Target, a bacterial expansin-like CBD domain-containing protein: MPPKKVLITVTTYPLPSRSHDELVCTAGILETGEMIRIYPVPLSFLGDLKGSGQVQNVKYTWIELDLKKRTDDFRPESHSPVNYDFRDLIIGERLDTKNNWQARKDVCLRNVYTNMDILIDDSKSPKNVSLAVFKPASIVRLEWVETEREWKNEWKNLRKQGDLFLPGKDPEIVIPKLPYKFSYVFTDETGKQRKLMIEDWEIGALYWNCLARAKGDKVEAEAEALQKVKTKYEDEFKEKDLYLFMGTTREWHMRRAKNPFVIIGVFYPKKEIPKVDLQTSLF

Starting design, an 89-residue minibinder: SEKERQIAAAMRRLIQFAKEFRELAAEYRRNRGRPGAREEYEERNRALQKEFEEFADESMRRLADKMDFEDFQVWEQLHDLAVINMNLN

Backbone model:
């Protein structure tokens, strides 16, 4: 069976662990334009693709590997690696941002939803669509709520027991539990407001990086970190040509939630100035 | 609570599947080179995989409406752990 060539586009924020080899879900796009979900994938694998140890450096990198369709997941896009020593992996080129992300746009923006009700309908049987690119009409705001900072004690113990069966060892990548759940409130082409949770790796990483640099006591430092996340994800991204990578959670999709989607990534080239408007502005 | 005990018991079984898959893979690696060792491993691994998939499907049908989002996140991690160990060879 031939290997699949995948442009990596998103990695979800992993579950926190004291072990070094967290498992994550990643998504990408085939050369055909079809979206694919790959899981489970060790986080260390993603951090080592470029030899940098930085998970975010794998985005927009072509990879080739043997994948098999998951038979235990009804979502049509779901695959897993055939083997976890990755002996069949080929690392290709990373697409750059030249010409306002044109190379990335050519792959990522082939099939874009603008109506959330249509996407929700396509998520139903028989299509069962579980991955999409969505163009919001506007971002209204970023919201967050504080969550539990610790796992339940028994869940911590079970995770520790499970760590004995992780396939390898990593340098010390410790992913703390994110104490905030972020959501976008946005409008689609119909004008209706929608609210979806954000499970993008990068918003979590941004929060932690900002917290590490923040001054003051814990309350002040967290408030500063949250404000910096808002500055980027709300204030800056409102000024971009923003697209949302969306995926379903398996549980919500299987349980037929009213809207099973979460936001798993963002795509934000600069807004284009229409050619006609440029000619007009010369006068 | 009874819901939490049912969820925890199923999670423990997922960990046990991961252990069983790893032990099966290790047994094959120790017997590499014996005629028929690969075929015996593949037969036993497929049988264990079937048992695992049936357990996971039944558990999800029984437990999904009892699990909150964080319970489901831990469940998926442990399920993925078994999948990795199922595919070591």
């Amino acid at each position: 069976m031939p290997p699949k060539k995948v442009l990596i586009t998103v990695t979800t924020y992993p579950l926190p662990s004291r072990s070094h080899d967290e498992l994550v879900c990643t998504a990408g796009i085939l050369e055909t334009g079809e979206m694919i979900r790959i899981y489970p994938v060790p986080l260390s694998f993603l951090g080592d693709l470029k030899g940098s140890g930085q998970v975010q450096n794998v985005k927009y990198t072509w990879i080739e590997l043997d994948l098999k369709k998951r038979t235990d997941d009804f979502r049509p896009e779901s695959h897993s690696p055939v083997n976890y020593d990755f002996r069949d992996l080929i690392i290709g080129e990373r697409l750059d941002t030249k010409n306002n992300w044109q190379a990335r746009k050519d792959v990522c923006l082939r099939n874009v939803y603008t109506n959330m009700d249509i996407l929700i309908d396509d998520s139903k049987s028989p299509k069962n669509v579980s991955l999409a690119v969505f163009k919001p009409a506007s971002i209204v705001r970023l919201e967050w709520v504080e969550t539990e900072r610790e796992w339940k004690n028994e869940w911590k113990n079970l995770r520790k027991q499970g760590d004995l069966f992780l396939p390898g060892k990593d340098p010390e990548i410790v992913i703390p539990k994110l104490p905030y759940k972020f959501s976008y409130v946005f409008t689609d082409e119909t004008g209706k407001q929608r609210k979806l949770m954000i499970e993008d790796w990068e918003i979590g990483a941004l929060y932690w990086n900002c917290l590490a640099r923040a001054k003051g006591d814990k309350v002040e430092a967290e408030a500063e970190a949250l404000q910096k996340v808002k500055t980027k994800y709300e204030d800056e991204f409102k000024e971009k040509d923003l697209y949302l990578f969306m995926g379903t959670t398996r549980e919500w999709h299987m349980r037929r939630a009213k809207n099973p989607f979460v936001i798993i990534g963002v795509f934000y080239p600069k807004k284009e100035i229409p050619k006609v408007d440029l000619q007009t502005s010369l006068f | 609570s009874e819901k939490e005990r049912q969820i925890a018991a199923a999670m423990r079984r997922l960990i046990q599947f991961a252990k069983e898959f790893r032990e099966l893979a290790a047994e094959y690696r120790r017997n590499r080179g014996r005629p028929g060792a690969r075929e015996e491993y593949e037969e036993r691994n497929r049988a264990l995989q079937k048992e695992f998939e049936e357990f996971a499907d039944e558990s999800m049908r029984r437990l999904a409406d009892k699990m909150d989002f964080e319970d489901f996140q831990v469940w998926e991690q442990l399920h993925d752990l078994a999948v990795i160990n199922m595919n070591l060879n």

The site included a largely hydrophobic helical stretch of the target bearing Trp155, Leu158 and Phe165, a more charged patch from Arg250 to Arg255, and loops around Pro40, Arg70 and Tyr84. The binder's first helix lay along the hydrophobic stretch, its second reached the charged patch, and its third touched all three regions. All structures and binding outcomes here were computed, and none was measured experimentally.

When arginine 22 to tryptophan and alanine 64 to asparagine were introduced in the first trial, the complex was predicted to be about as tight as before. Binder Trp22 still rested on target Phe165 but lost arginine's hydrogen bonds to the nearby backbone, while binder Asn64 added contact with target Met254 and Arg255. Loss and gain may have cancelled, and the starting design stayed.

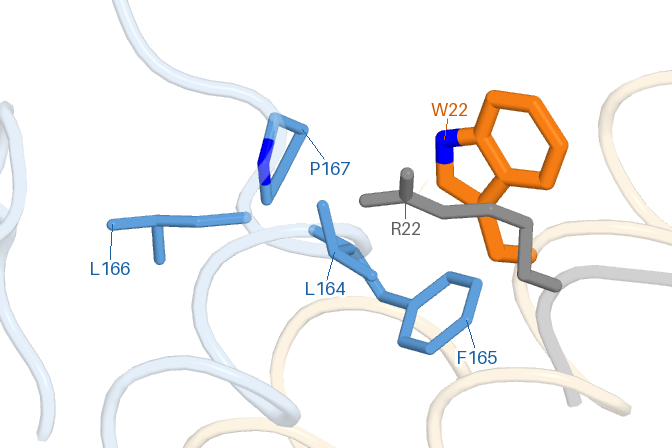
Arginine 22 to tryptophan, with the old side chain gray, the new one orange, and target Leu164, Phe165, Leu166 and Pro167 blue. Throughout, dashed lines are the polar contacts of just the one model drawn; a bond that most other predictions lack is treated as absent in the text.

The form with alanine 64 to phenylalanine and glutamate 76 to glutamine was predicted to perform far better than the start. On the second helix, Phe64 kept the backbone hydrogen bond to target Arg255 and settled against that residue and Met254, plausibly burying surface that alanine could not reach. On the third, Gln76 replaced a salt bridge to target Arg250 with a hydrogen bond. Both swaps were carried forward.

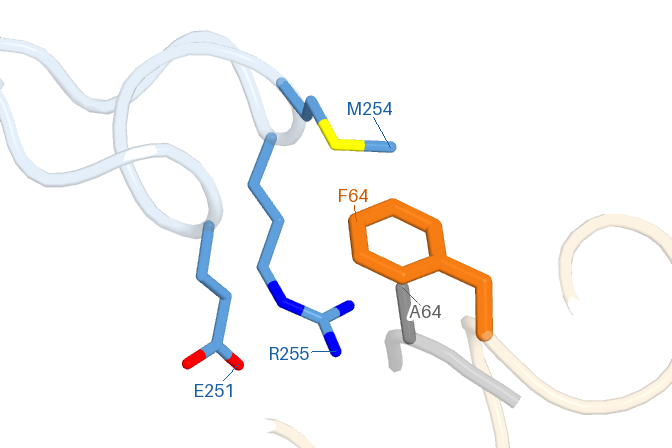
Alanine 64 to phenylalanine, beside target Glu251, Met254 and Arg255.

Next came phenylalanine 64 to glutamate, methionine 67 to isoleucine and valine 83 to isoleucine, with binding expected to be far looser than in the best design so far. The binder could not be placed reliably, so no new contacts could be read. Replacing the ring on target Met254 with a charge was one possible cause.

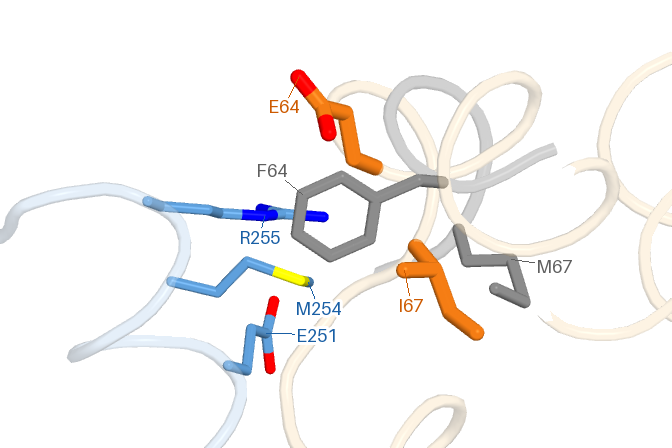
Phenylalanine 64 to glutamate and methionine 67 to isoleucine, near target Glu251, Met254 and Arg255.

When phenylalanine 69 to aspartate, leucine 78 to phenylalanine and histidine 79 to tyrosine were introduced in the third helix, the modelled complex was tighter. Where leucine had only grazed the target, Phe78 lay against target Leu158 and Arg159, and binder Tyr79 hydrogen-bonded to target Asp72. Their longer reach may have outweighed the placement of binder Asp69 near the like charge of target Glu251. All three were kept.

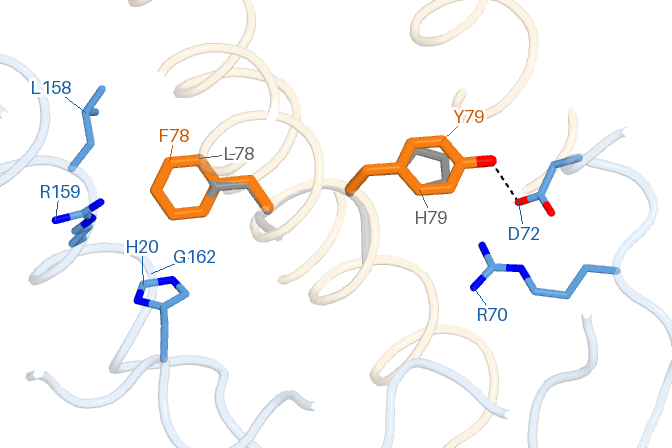
Leucine 78 to phenylalanine and histidine 79 to tyrosine, with target Arg70, Asp72, Leu158 and Arg159.

The form with methionine 11 to phenylalanine, arginine 13 to glutamate and phenylalanine 72 to arginine was predicted to perform worse than the best design so far. Binder Phe11 touched target Trp155 and Leu158 as methionine had, and position 13 had no lasting contact either way. Binder Arg72 gave up the ring's packing against target Glu251 and Met254, the most visible loss.

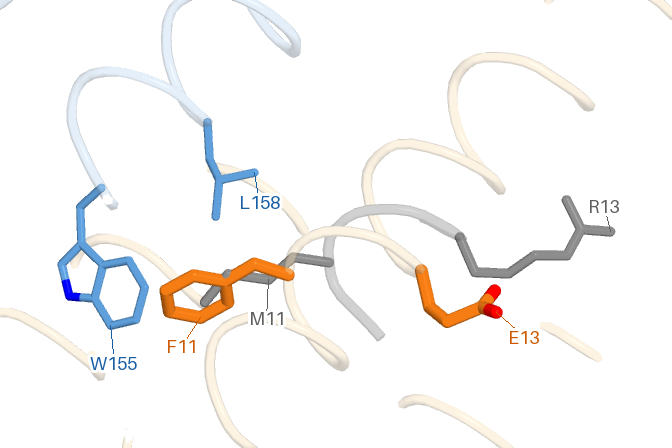
Methionine 11 to phenylalanine and arginine 13 to glutamate, with target Trp155 and Leu158.

For isoleucine 15 to leucine, arginine 22 to alanine and phenylalanine 64 to alanine, the prediction was far looser binding. Binder Leu15 held on to target Leu158 but lost Gln161, Gly162 and Phe165. The alanines removed hydrogen bonds around target Phe165 and packing on Met254 and Arg255, so the cost could not be assigned to one swap.

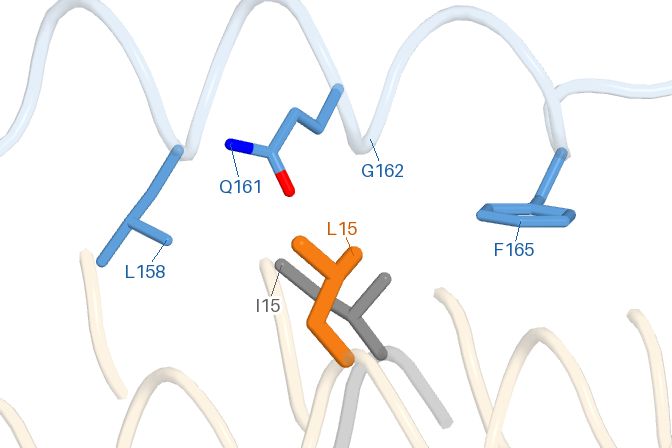
Isoleucine 15 to leucine, among target Leu158, Gln161, Gly162 and Phe165.

When phenylalanine 64 to tyrosine, glutamate 70 to serine and leucine 81 to valine were introduced, the computed complex was far weaker. Binder Tyr64 lost target Met254, Ser70 lost target Lys152 and the salt bridge to Arg159, and Val81 no longer reached target Gly162. The smaller side chains probably fell short, and tyrosine's hydroxyl may have fitted poorly.

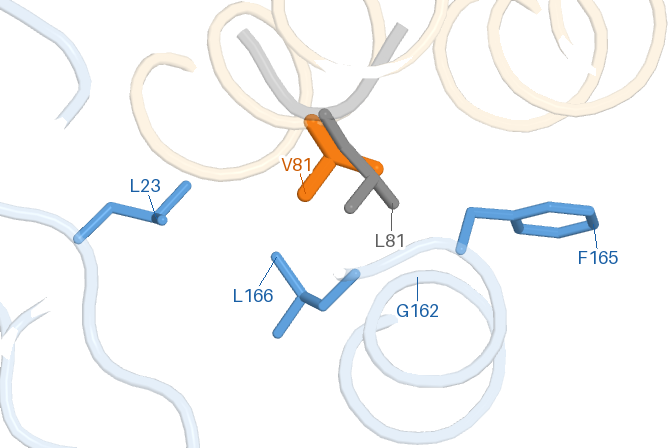
Leucine 81 to valine, with target Leu23, Gly162, Phe165 and Leu166.

The form with methionine 11 to phenylalanine and phenylalanine 72 to arginine was predicted to perform far worse than the best design so far. Binder positions 60, 64 and 72 all lost contact with target Met254, suggesting that arginine disturbed a hydrophobic cluster. This pair had fared less badly alongside binder Glu13, hinting at a benefit from that residue, though it had no direct contact to explain one.

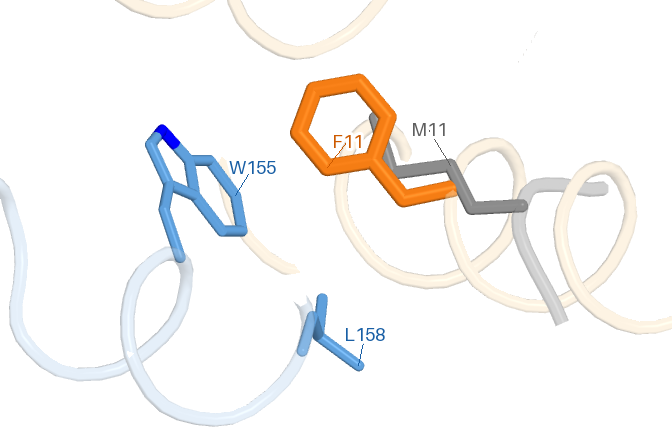
Methionine 11 to phenylalanine, beside target Trp155 and Leu158.

Pairing arginine 22 to histidine with phenylalanine 72 to arginine gave far looser predicted binding. Binder His22 stayed on target Phe165 without the backbone hydrogen bonds, and Arg72 only brushed target Trp252. Packing on target Met254 again suffered.

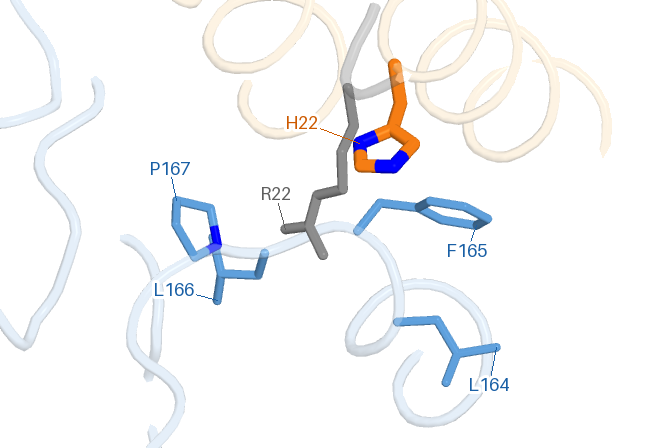
Arginine 22 to histidine, facing target residues Leu164 to Pro167.

When methionine 11 to phenylalanine, glutamine 77 to alanine and aspartate 80 to phenylalanine were introduced, the complex was predicted to be far weaker. No trustworthy arrangement emerged to explain it. Binder Asp80 had sat against target Tyr39 and Pro40 and formed a salt bridge with Arg70, a pairing that phenylalanine could not supply.

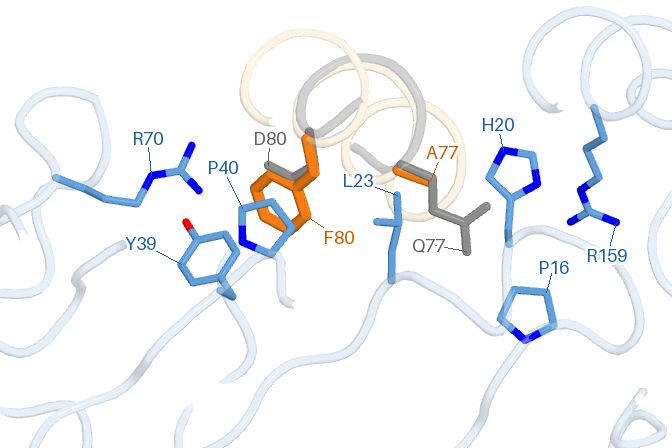
Aspartate 80 to phenylalanine and glutamine 77 to alanine, laid onto the earlier design's pose near target Leu23, Tyr39, Pro40, Arg70 and Arg159.

The form with phenylalanine 64 to tryptophan and glutamate 70 to aspartate was computed to perform far worse than the best design so far. Binder Trp64, like tyrosine before it, touched target Arg255 but missed Met254. Binder Asp70 paired with target Lys177 in place of Lys152 and Arg159. Preserving aromatic character and charge was apparently not enough when shape and length changed.

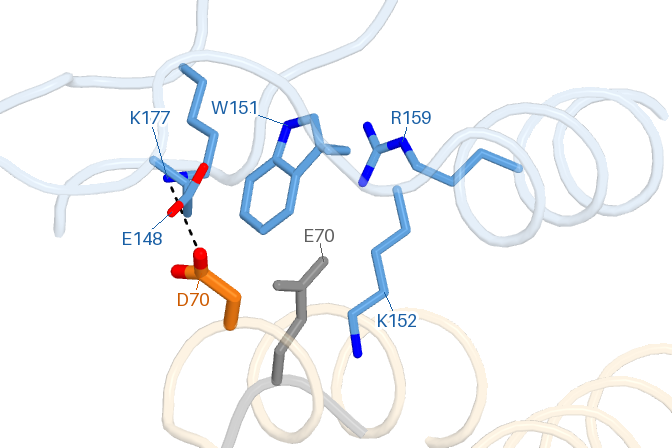
Glutamate 70 to aspartate, with target Trp151, Lys152, Arg159 and Lys177.

For methionine 11 to phenylalanine, valine 74 to phenylalanine and isoleucine 84 to arginine, expected binding was far looser, and the binder's position was uncertain. Its Val74 had rested on target Trp155, and its Ile84 among target Leu23, Pro40, Tyr84 and Pro167. Crowding at the former or a buried charge at the latter could have been responsible.

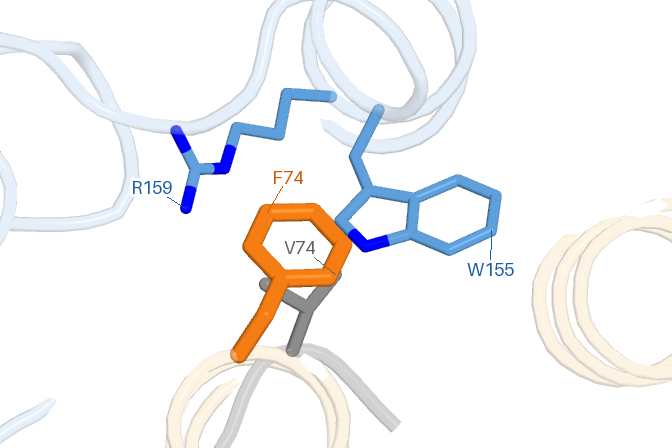
Valine 74 to phenylalanine, laid onto the earlier design's pose beside target Trp155 and Arg159.

When arginine 22 to lysine, methionine 67 to histidine and valine 83 to isoleucine were introduced, the modelled complex was far weaker. Lacking arginine's forked tip, binder Lys22 hydrogen-bonded only to the backbone of target Leu164. In a binder loop, His67 lost the backbone hydrogen bond to target Arg255. New packing of Ile83 on target Pro40 and Arg70 evidently did not compensate.

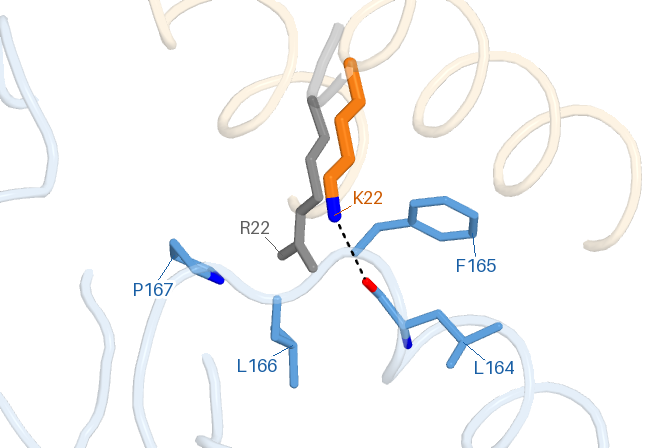
Arginine 22 to lysine, facing target residues Leu164 to Pro167.

The form with alanine 8 to glycine, lysine 19 to arginine and asparagine 85 to aspartate was predicted to perform worse than the best design so far. Binder Gly8 retained little contact with target Trp155, while Arg19 stayed on target Phe165. Binder Asp85 lost the hydrogen bond to that phenylalanine's backbone, probably because aspartate lacks asparagine's donor group.

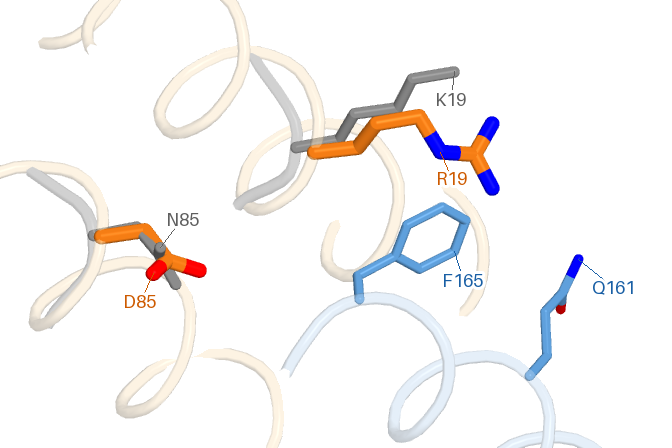
Lysine 19 to arginine and asparagine 85 to aspartate, near target Gln161 and Phe165.

Combining arginine 22 to tyrosine with aspartate 71 to arginine left predicted binding about level with the best design so far, and neither was kept. Binder Tyr22 retained only the packing on target Phe165. Binder Arg71 stayed against target Trp155 and switched its salt bridge from target Lys152 to Glu154, which may explain why the charge reversal was tolerated.

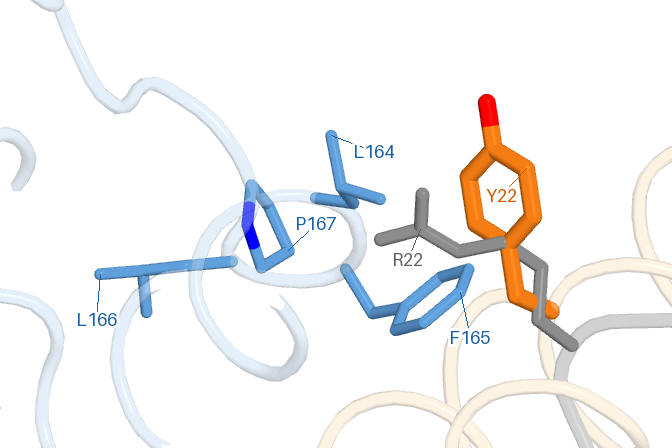
Arginine 22 to tyrosine, facing target residues Leu164 to Pro167.

When glutamate 4 to threonine, aspartate 69 to glutamate and isoleucine 84 to arginine were introduced, the complex was predicted to be far weaker, with no dependable placement. Both trials carrying binder Arg84 had ended this way, suggesting that its hydrophobic pocket disfavored charge, although the swap was never tested alone.

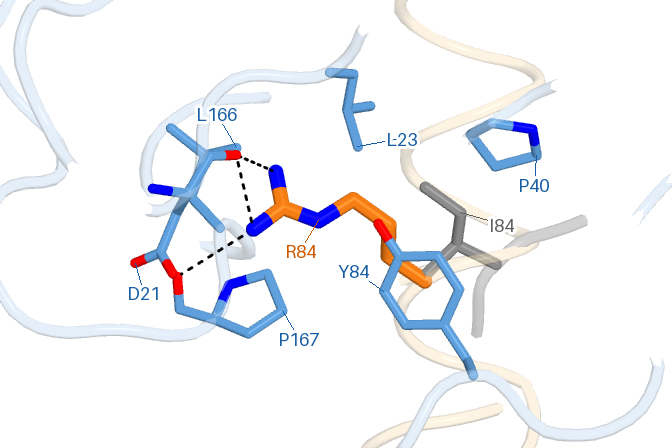
Isoleucine 84 to arginine, among target Leu23, Pro40, Tyr84 and Pro167.

The form with methionine 11 to phenylalanine, arginine 13 to glutamate and tryptophan 75 to tyrosine was predicted to perform better than the best design so far, and was kept. Binder Phe11 retained target Trp155 and Leu158, while Glu13 and Tyr75 had no persistent partners, so the contacts did not explain the gain. The same swaps at 11 and 13 had lost ground alongside binder Arg72, further implicating that arginine.

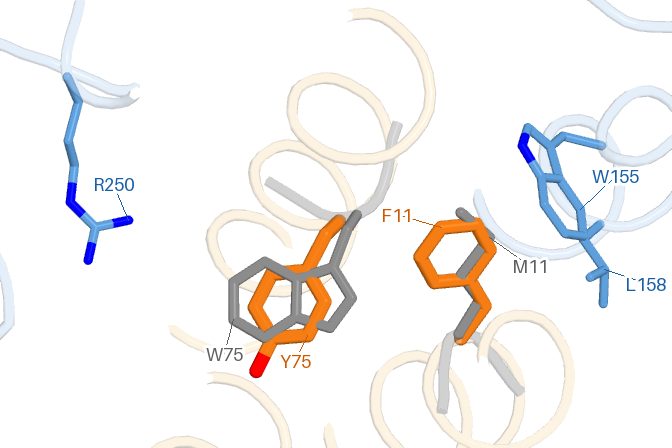
Methionine 11 to phenylalanine and tryptophan 75 to tyrosine, with target Trp155, Leu158 and Arg250.

That design was the best overall, with a confidently modelled interface and far better predicted binding than the start. Its new residues were Phe11, Glu13, Phe64, Asp69, Tyr75, Gln76, Phe78 and Tyr79.

Final design: SEKERQIAAAFRELIQFAKEFRELAAEYRRNRGRPGAREEYEERNRALQKEFEEFADESMRRLFDKMDDEDFQVYQQFYDLAVINMNLN

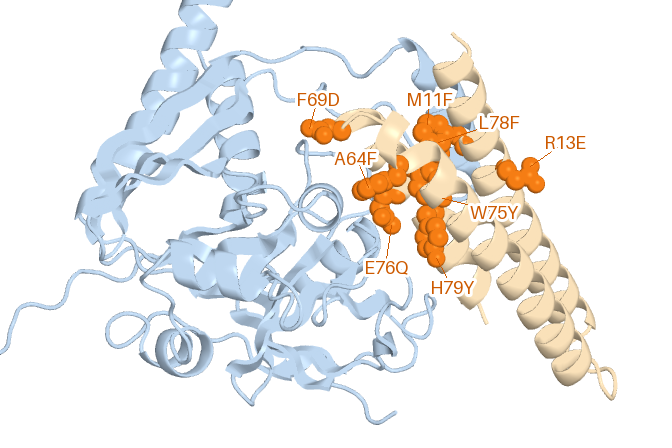
The final complex, with the target pale blue, the binder pale orange and side chains that differ from the start as orange spheres.

The predictions favored hydrophobic cover in all three regions. Binder Phe11, Ile15, Val74, Phe78 and Leu81 lined the target stretch from Trp155 to Leu166, binder Met60, Phe64 and Phe72 gathered on target Met254, and binder Ile84 filled the pocket by target Pro40. Around these, the favored design kept glutamate at 70 against target Lys152, aspartate at 80 against target Arg70, glutamine at 76 against target Arg250, and hydrogen-bond donors at 22 and 85 for the backbone around target Phe165. Variants with tryptophan or tyrosine at 22 nevertheless held level.

Because swaps came in groups, the cautions remain inferences. The predictions went against designs with arginine at binder position 72 or 84, shortened side chains at 70 or 81, or bulky rings at 74 or 80. They also went against every design that replaced Phe64, even with another aromatic residue.